User: A lone tryptophan sits among the many charged residues of a mostly helical site on my target, a bacterial DUF4276 family protein. What would make a nanobody better against it?

Target: MKRELVVLVADADAEAVVGTLLSKRHKSLGIKPMMEGKDFVIHKHPNRDSGVRTGAVDFLRPFQRDFRRALVIFDHKGCGAEGKNPQDLEHKLEQELKRNGWRDRCAVIVIEPELEAWVWASLHHIARVAGLTIEDLQGILAKYPKNNLGKPVEPKEAWREVLRRGGRKPSAKIFGELAEGVSLSKCQDRAFRKLVAVLRSWFPS

Starting nanobody: QVQLVESGGGLVQAEGSLRLSCLVSGDVKDLLVIGWYRQAPGKQREFVARIIDGTFLEYADSVRGRFTISKDNSKKTLYLQMGSLQPEDTAVYYCRLTDLEDYWGQGTQVTVSS

Computed backbone of the complex, before any changes:
């Protein structure tokens, strides 16, 4: 009896995002309903992003016969190979997993630069979760250089300022709240688009 | 807007070969998940082959070893090289781009005569 998906992530924040997407956002993703424990399991690597990058093959080896698919997610920043292009890191690790029993049953997602980049998909949702006005958010954003998607180049720094202004501490719970309400179509980051496309392809509704 | 246009279909004798092409046009940055589906007369549309981010190739069991999927990102073109064709391969073949939204082509007819 095989479960559908094993997920390896770097920390509790990514765990909360992925868990919420799979268990609560299946209609928006265009995937079948999935139950944590029964259909998927999420594991965190103790050595965070660099441990996920270097240790995924060994970590996932005991799961090969019990799970149909494997998904590996880590941030580019902090992974220990920041000089390499995120797509090249994805392809390299996917090839290593392929040669170690996963074949075409795995995917690797490297977030550029880090998970917080996905937070900035929708300002009104951020304002609601953080307890700020849109004007407050725009004032904070004005302080940060922007990338070609209009997001802060340092999304974690900007996100931490939003939380401070709203009187909240960083937590995995906040990432779960964000994932529960985010507009999936507004997040144009390549890594996110790959994640959605892979999930939709693997688990169609 | 995004458009997918298939070409290369036709009539071929059994054991023959065909090469299908799918040209992707419009405002698309990359071909993250792209593939081929087919629909035979009186049957539901079924998966044939796909590429995930250029790294993993998936094939339906019925075509594995006979068909080869590939893409050229610079030309925004997906290919399906079909070999050892059989009458059971007769279908309309559709290109599908799966991203945050799904896009389908109009299809191209492949007919394999005995």
């Amino acid at each position: 009896m095989k479960r559908e998906l094993v997920v390896l992530v770097a920390d509790a924040d990514a765990e909360a995002v992925v868990g919420t997407l799979l268990s609560k956002r299946h209609k928006s993703l265009g995937i079948k309903p999935m139950m944590e424990g029964k259909d998927f399991v999420i594991h965190k690597h103790p050595n965070r992003d660099s441990g996920v990058r270097t240790g995924a093959v060994d970590f996932l080896r005991p799961f090969q016969r019990d799970f149909r698919r494997a998904l590996v997610i880590f941030d580019h920043k902090g992974c220990g190979a920041e000089g390499k292009n995120p797509q090249d890191l994805e392809h390299k690790l996917e090839q290593e997993l392929k040669r170690n029993g996963w074949r075409d049953r795995c995917a690797v997602i490297v977030i550029e630069p880090e998970l917080e980049a996905w937070v900035w998909a929708s300002l009104h949702h951020i304002a609601r979760v953080a307890g700020l006005t849109i004007e407050d958010l725009q004032g904070i954003l004005a302080k940060y250089p922007k990338n070609n998607l209009g997001k802060p180049v340092e999304p974690k720094e900007a996100w931490r300022e939003v939380l401070r202004r709203g009187g909240r501490k960083p937590s995995a719970k906040i990432f779960g709240e964000l994932a529960e309400g985010v507009s999936l179509s507004k997040c144009q980051d390549r890594a996110f688009r790959k994640l959605v496309a892979v999930l939709r392809s693997w688990f169609p509704s | 807007q995004v458009q997918l246009v298939e070409s290369g279909g036709g009539l071929v004798q059994a054991e023959g070969s065909l090469r299908l092409s799918c040209l992707v046009s419009g405002d698309v940055k990359d071909l993250l998940v792209i593939g081929w589906y087919r629909q035979a007369p009186g049957k539901q549309r079924e998966f044939v082959a796909r590429i995930i981010d250029g790294t993993f190739l998936e094939y339906a069991d019925s075509v594995r070893g006979r068909f080869t999927i590939s893409k050229d990102n610079s030309k925004k073109t997906l290919y399906l090289q079909m070999g050892s064709l059989q009458p059971e391969d007769t279908a309309v073949y559709y290109c599908r781009l799966t991203d945050l939204e799904d896009y389908w082509g109009q299809g191209t007819q492949v007919t394999v005569s005995s």

Reply: We can compare each variant with the parent, meaning the best design so far. All structures and binding outcomes here are computer predictions, not measurements.

User: The first round is D53W/D99L, in CDR2 and CDR3. How does it fare?

Reply: It ranks far worse. In the parent, binder Asp53 forms a salt bridge with target Lys194, and binder Asp99 another with target Arg193. The variant cannot be placed reliably, plausibly because both negative charges are gone.

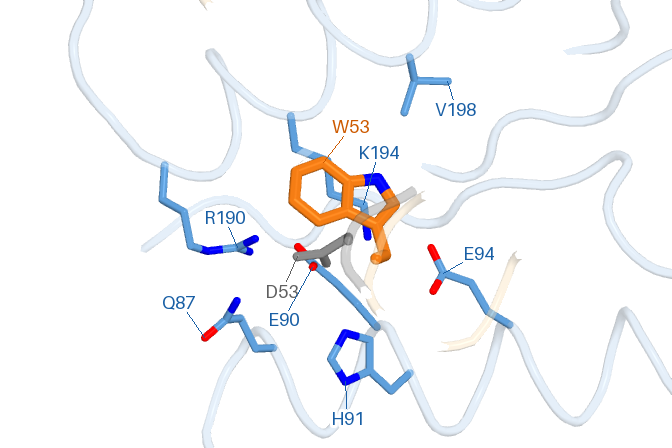
D53W laid onto the parent's pose near target His91, Arg190 and Lys194, with the old side chain gray, the new one orange and target residues blue. Here and below, any dashes link polar atoms that lie close in one sampled model; the text goes by what most predictions agree on, which may be fewer bonds.

User: What about G54D, in CDR2?

Reply: That ranks better and becomes the parent. Binder Gly54 has no consistent partner, and the aspartate only grazes target His91, so the contacts hardly explain the gain.

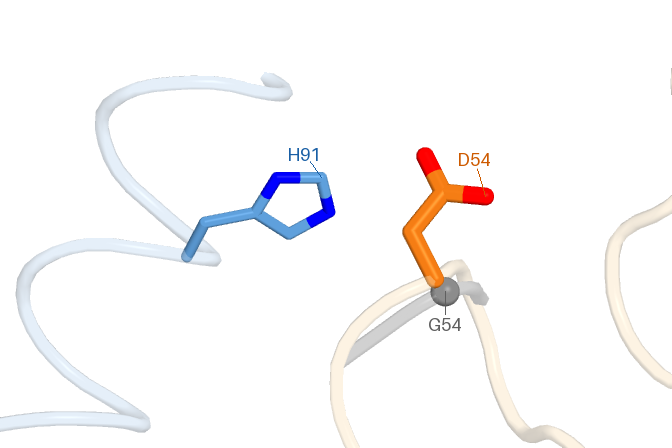
G54D beside target His91.

User: And F56Y/L100V?

Reply: The pair ranks worse. Binder Phe56 lies against target Glu94, Lys98 and Cys106, among others, whereas tyrosine instead hydrogen-bonds to the site's tryptophan, Trp202. In CDR3, Leu100 nestles among target Ser185, Phe192, Arg193 and Val196, but the shorter valine just brushes target Gln188. Either change could be responsible.

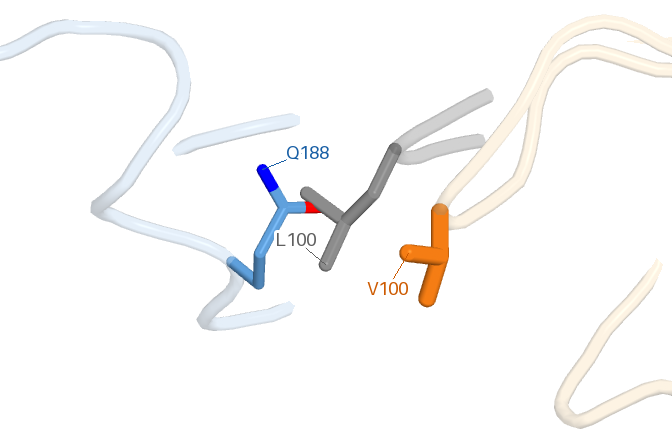
L100V near target Gln188, with the parent laid onto the new pose.

User: How does D53W/T55Q do?

Reply: It ranks far worse, with no dependable pose. The parent's Asp53 pairs with target Arg190 and Lys194, and its Thr55 hydrogen-bonds to target Glu94. A bulky, neutral tryptophan cannot make those salt bridges, though the glutamine may also contribute.

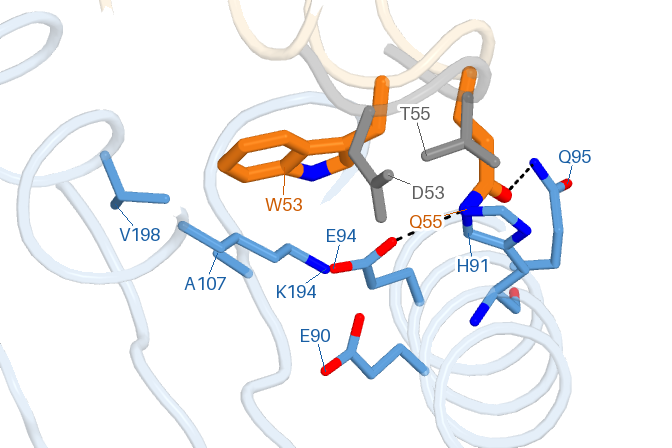
D53W/T55Q near target His91, Glu94 and Lys194.

User: What happens with D53Y/F56R?

Reply: This also ranks far worse, and its placement is uncertain. It removes the same acid and puts a positive charge where binder Phe56 meets target Lys98 and Arg103, both plausible costs.

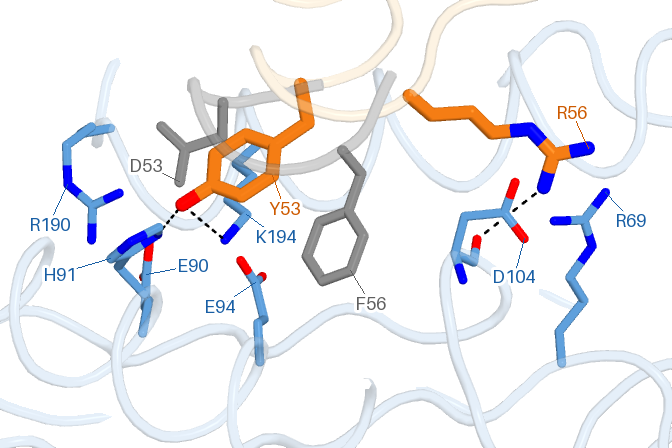
D53Y/F56R with target Arg69, Glu94, Asp104 and Lys194.

User: And K29L/F56Y?

Reply: It ranks far worse. The parent's Lys29, in CDR1, rests against target Arg193, but the variant gives no trustworthy pose to compare. Both designs with Tyr56 lose ground, which casts suspicion on its hydroxyl without isolating it.

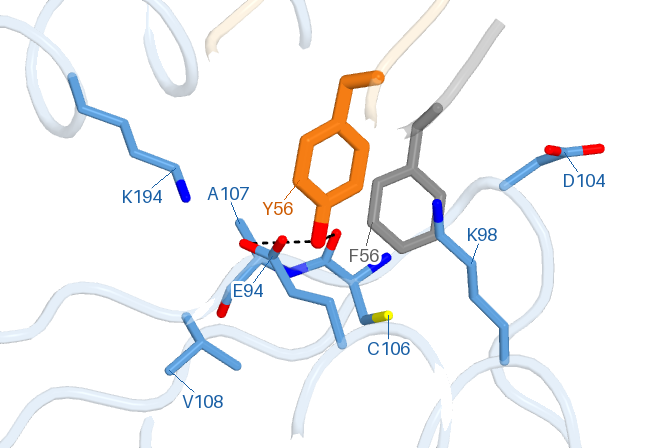
F56Y among target Glu94, Lys98, Asp104 and Cys106.

User: What does F56I/T98Y do?

Reply: It ranks better, and both replacements carry forward. Binder Ile56 touches target Ala107 in place of the ring's partners, while Tyr98 in CDR3 gives up threonine's contact with target Ala197 and finds no stable substitute. Elsewhere, binder Ile52 reaches target Val198 and binder Thr55 gains a backbone hydrogen bond to target Lys98, though some other packing is lost. CDR2 may sit better, but neither replacement can take sole credit.

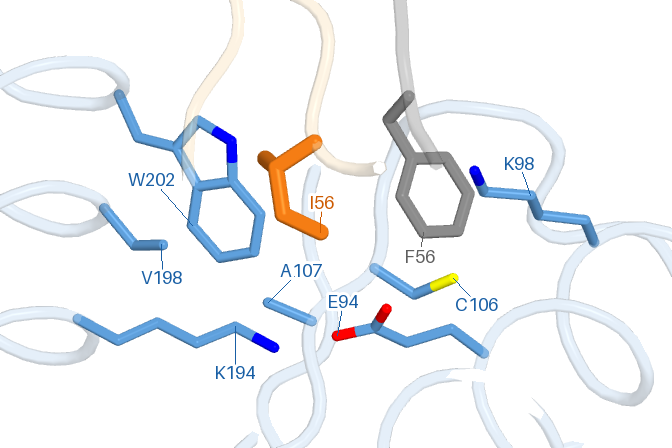
F56I with target Cys106, Ala107 and Trp202.

User: What about T55L?

Reply: It ranks far better and is the new parent. Leucine gives up threonine's hydrogen bond to target Glu94, keeps the backbone bond to Lys98, and lies against Gln95 as well as His91. In CDR1, binder Asp30 and Leu32 gain contacts with target Arg190, while binder Arg50 and Ile52 lose some of theirs. Covering more of this helix seems to be worth more than the polar bond.

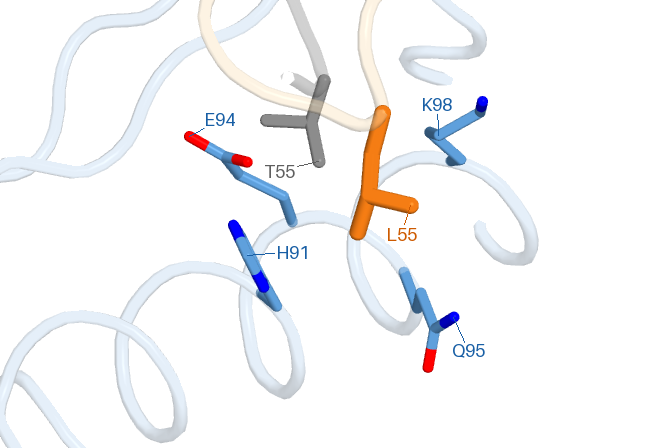
T55L against target His91, Glu94, Gln95 and Lys98.

User: And L55V, at the same position?

Reply: Valine ranks far worse. It still meets target His91 but loses Gln95 and the backbone bond to Lys98. Valine is shaped much like threonine, so leucine's reach probably matters beyond its being hydrophobic.

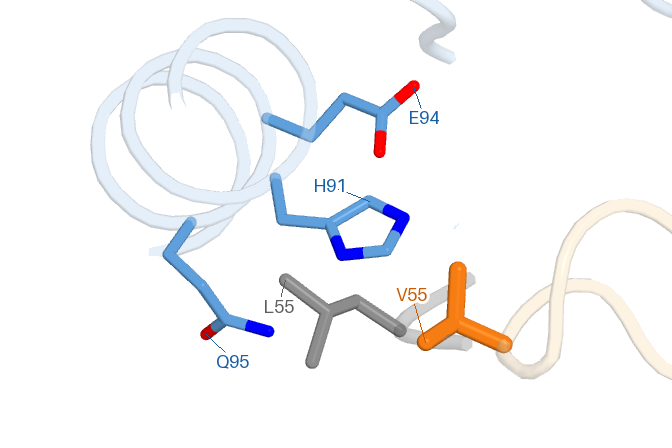
L55V beside target His91, Glu94 and Gln95.

User: How does I52D fare?

Reply: It ranks far worse and has no reliable pose. Binder Ile52, in CDR2, leans on target Trp202, and burying a charge against that ring is probably costly.

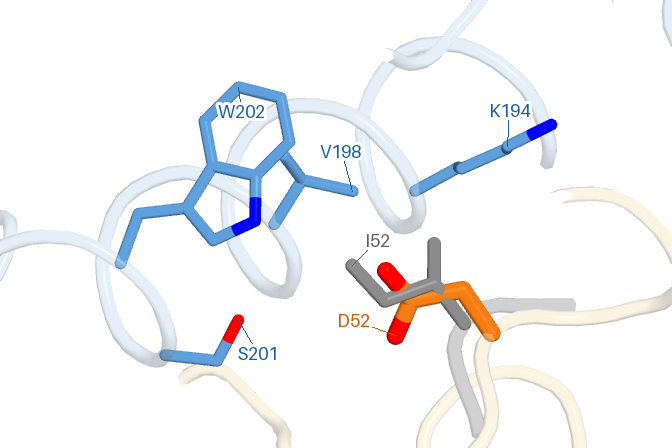
I52D laid onto the parent's pose near target Val198 and Trp202.

User: What about E58Q/L100E?

Reply: This pair ranks far worse and cannot be placed with confidence. Glutamine cannot keep binder Glu58's salt bridge to target Arg69, and Glu100 would bring a charge to the nonpolar target residues Phe192 and Val196. Either might explain the drop.

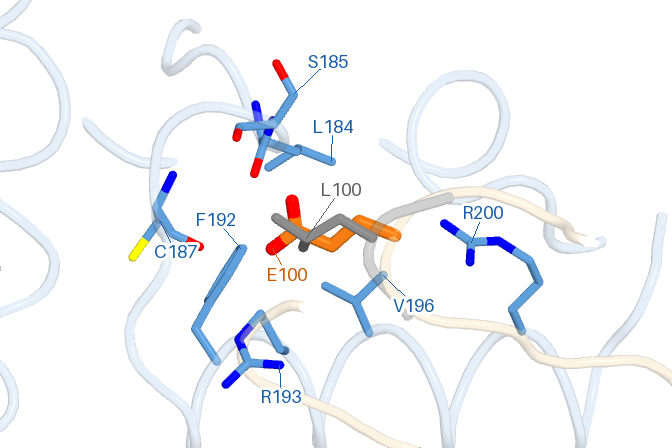
L100E laid onto the parent's pose near target Phe192, Arg193 and Val196.

User: And D30E, in CDR1?

Reply: It ranks about the same, so the parent stays. Binder Asp30 pairs with target Arg190 and Arg193, while glutamate pairs with Arg190 alone but also lies along it. The added packing may offset the lost bridge.

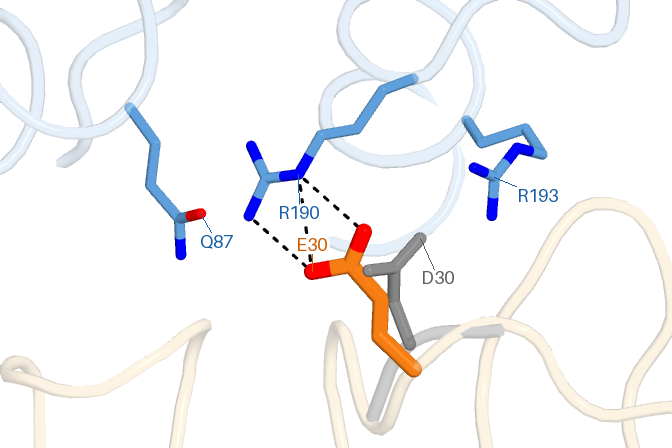
D30E with target Gln87, Arg190 and Arg193.

User: What comes of I56T/D102E?

Reply: It ranks far worse. In the current parent, Ile56 fits against target Glu94, Lys98, Asp104 and Cys106, whereas threonine only skims Glu94 and Cys106. In CDR3, Glu102 preserves aspartate's salt bridge to target Arg200, so the lost packing is the likelier cause.

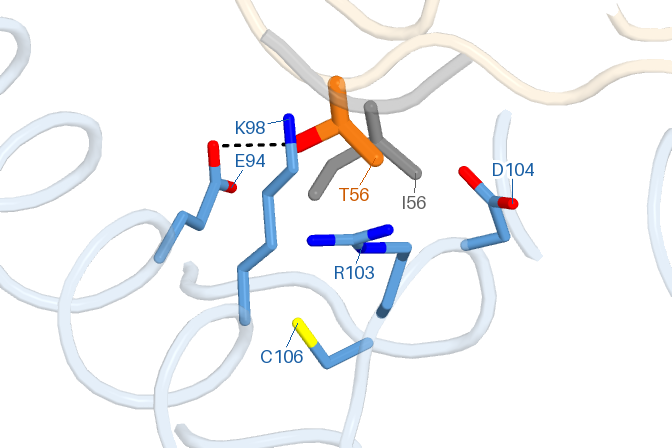
I56T among target Glu94, Lys98, Asp104 and Cys106.

User: How about K29D?

Reply: That ranks far worse. Neither lysine nor aspartate holds a lasting contact with the target here, so the contacts leave this unexplained.

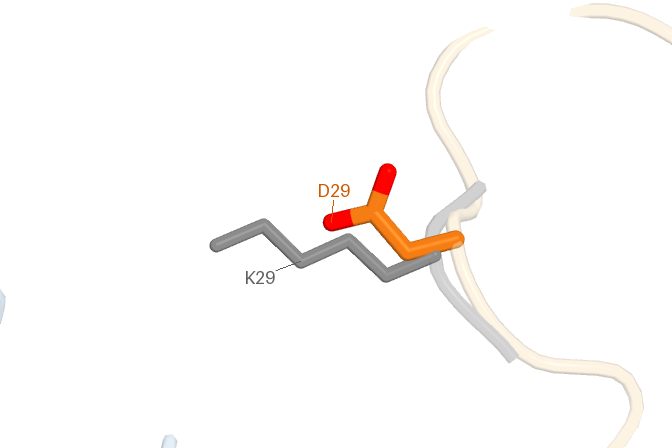
K29D, with no target residue close enough to draw.

User: And D54S/D102E?

Reply: It ranks about level with the parent, which is kept. Binder Asp54 by now hydrogen-bonds to target His91, and serine does too, while binder Glu102 again pairs with target Arg200. Both replacements appear tolerated, which adds to the suspicion on I56T earlier.

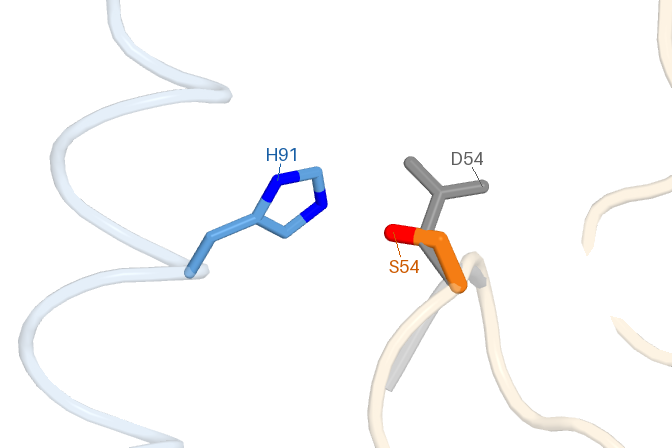
D54S beside target His91.

User: What does D53Y do alone?

Reply: It ranks far worse, without a credible pose. This round isolates binder Asp53. Its salt bridges to target Arg190 and Lys194 probably anchor CDR2, although only large aromatics have replaced it, so bulk could matter as well as charge.

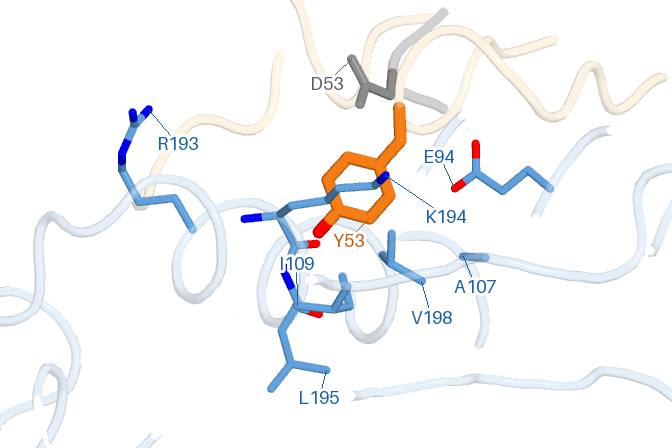
D53Y laid onto the parent's pose near target Glu94, Lys194 and Val198.

User: What about D54S/L100M?

Reply: The variant ranks far worse. Binder Met100 keeps leucine's packing partners and adds target Leu184, but both it and binder Asp99 lose their backbone hydrogen bonds to target Arg200. Binder Ser54 now hardly reaches target His91. Since serine seems tolerated in another pairing, methionine may be unsettling CDR3.

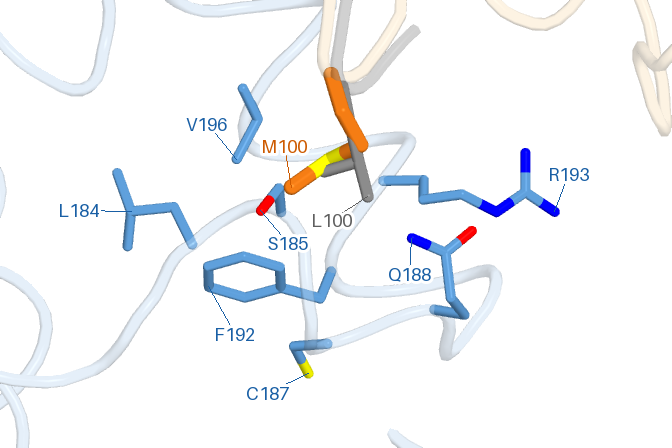
L100M among target Leu184, Ser185, Phe192 and Val196.

User: And I56Q/L100G?

Reply: It ranks far worse. Binder Gln56 touches target Lys98 and hydrogen-bonds to the backbone of Cys106, but loses isoleucine's other packing. Binder Gly100, with no side chain, keeps none of leucine's contacts. Losing nonpolar surface at both positions is a likely cause.

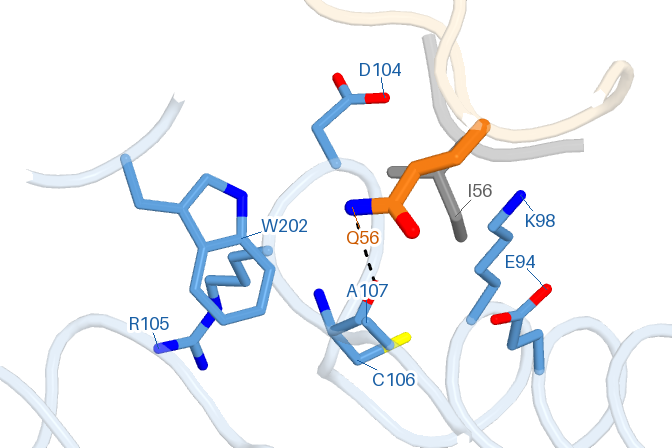
I56Q near target Lys98, Cys106 and Trp202.

User: Which design is best overall?

Reply: The one carrying G54D/T55L/F56I/T98Y. It ranks far better than the start, and its interface is predicted with confidence. In this complex, binder Tyr98 does rest against target Ala197, Arg200 and Ser201.

Final nanobody: QVQLVESGGGLVQAEGSLRLSCLVSGDVKDLLVIGWYRQAPGKQREFVARIIDDLILEYADSVRGRFTISKDNSKKTLYLQMGSLQPEDTAVYYCRLYDLEDYWGQGTQVTVSS

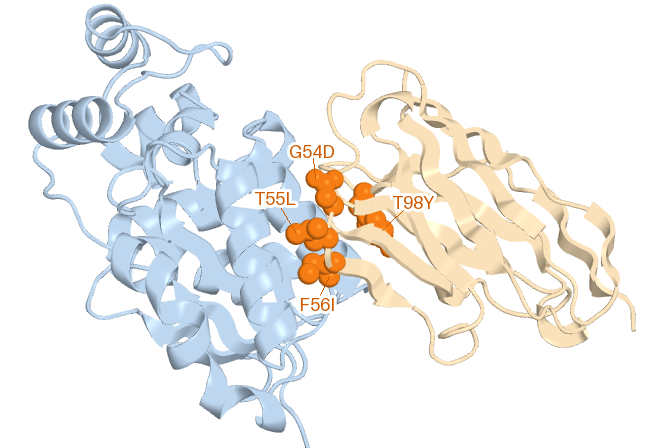
The whole final complex, with the target pale blue, the binder pale orange and side chains that differ from the start as orange spheres.

User: So what does this target want from a binder?

Reply: The predictions favor acids facing its basic residues and well-fitted aliphatic side chains beside them. The clearest evidence is in CDR2: Asp53 for target Arg190 and Lys194, Leu55 for target His91 and Gln95, and Ile52 for target Trp202. Paired replacements also point to binder Ile56 near target Cys106 and binder Leu100 against target Phe192 and Val196.

Binder acids at 30, 58, 99 and 102 supply further modelled salt bridges. Glutamate seems acceptable at 30 and 102, as does a small hydrogen-bonding residue at 54.

The predictions disfavor aromatics at binder position 53, aspartate at 29 or 52, and valine at 55. Less certainly, they also disfavor polar side chains at 56 and each alternative tried for Leu100.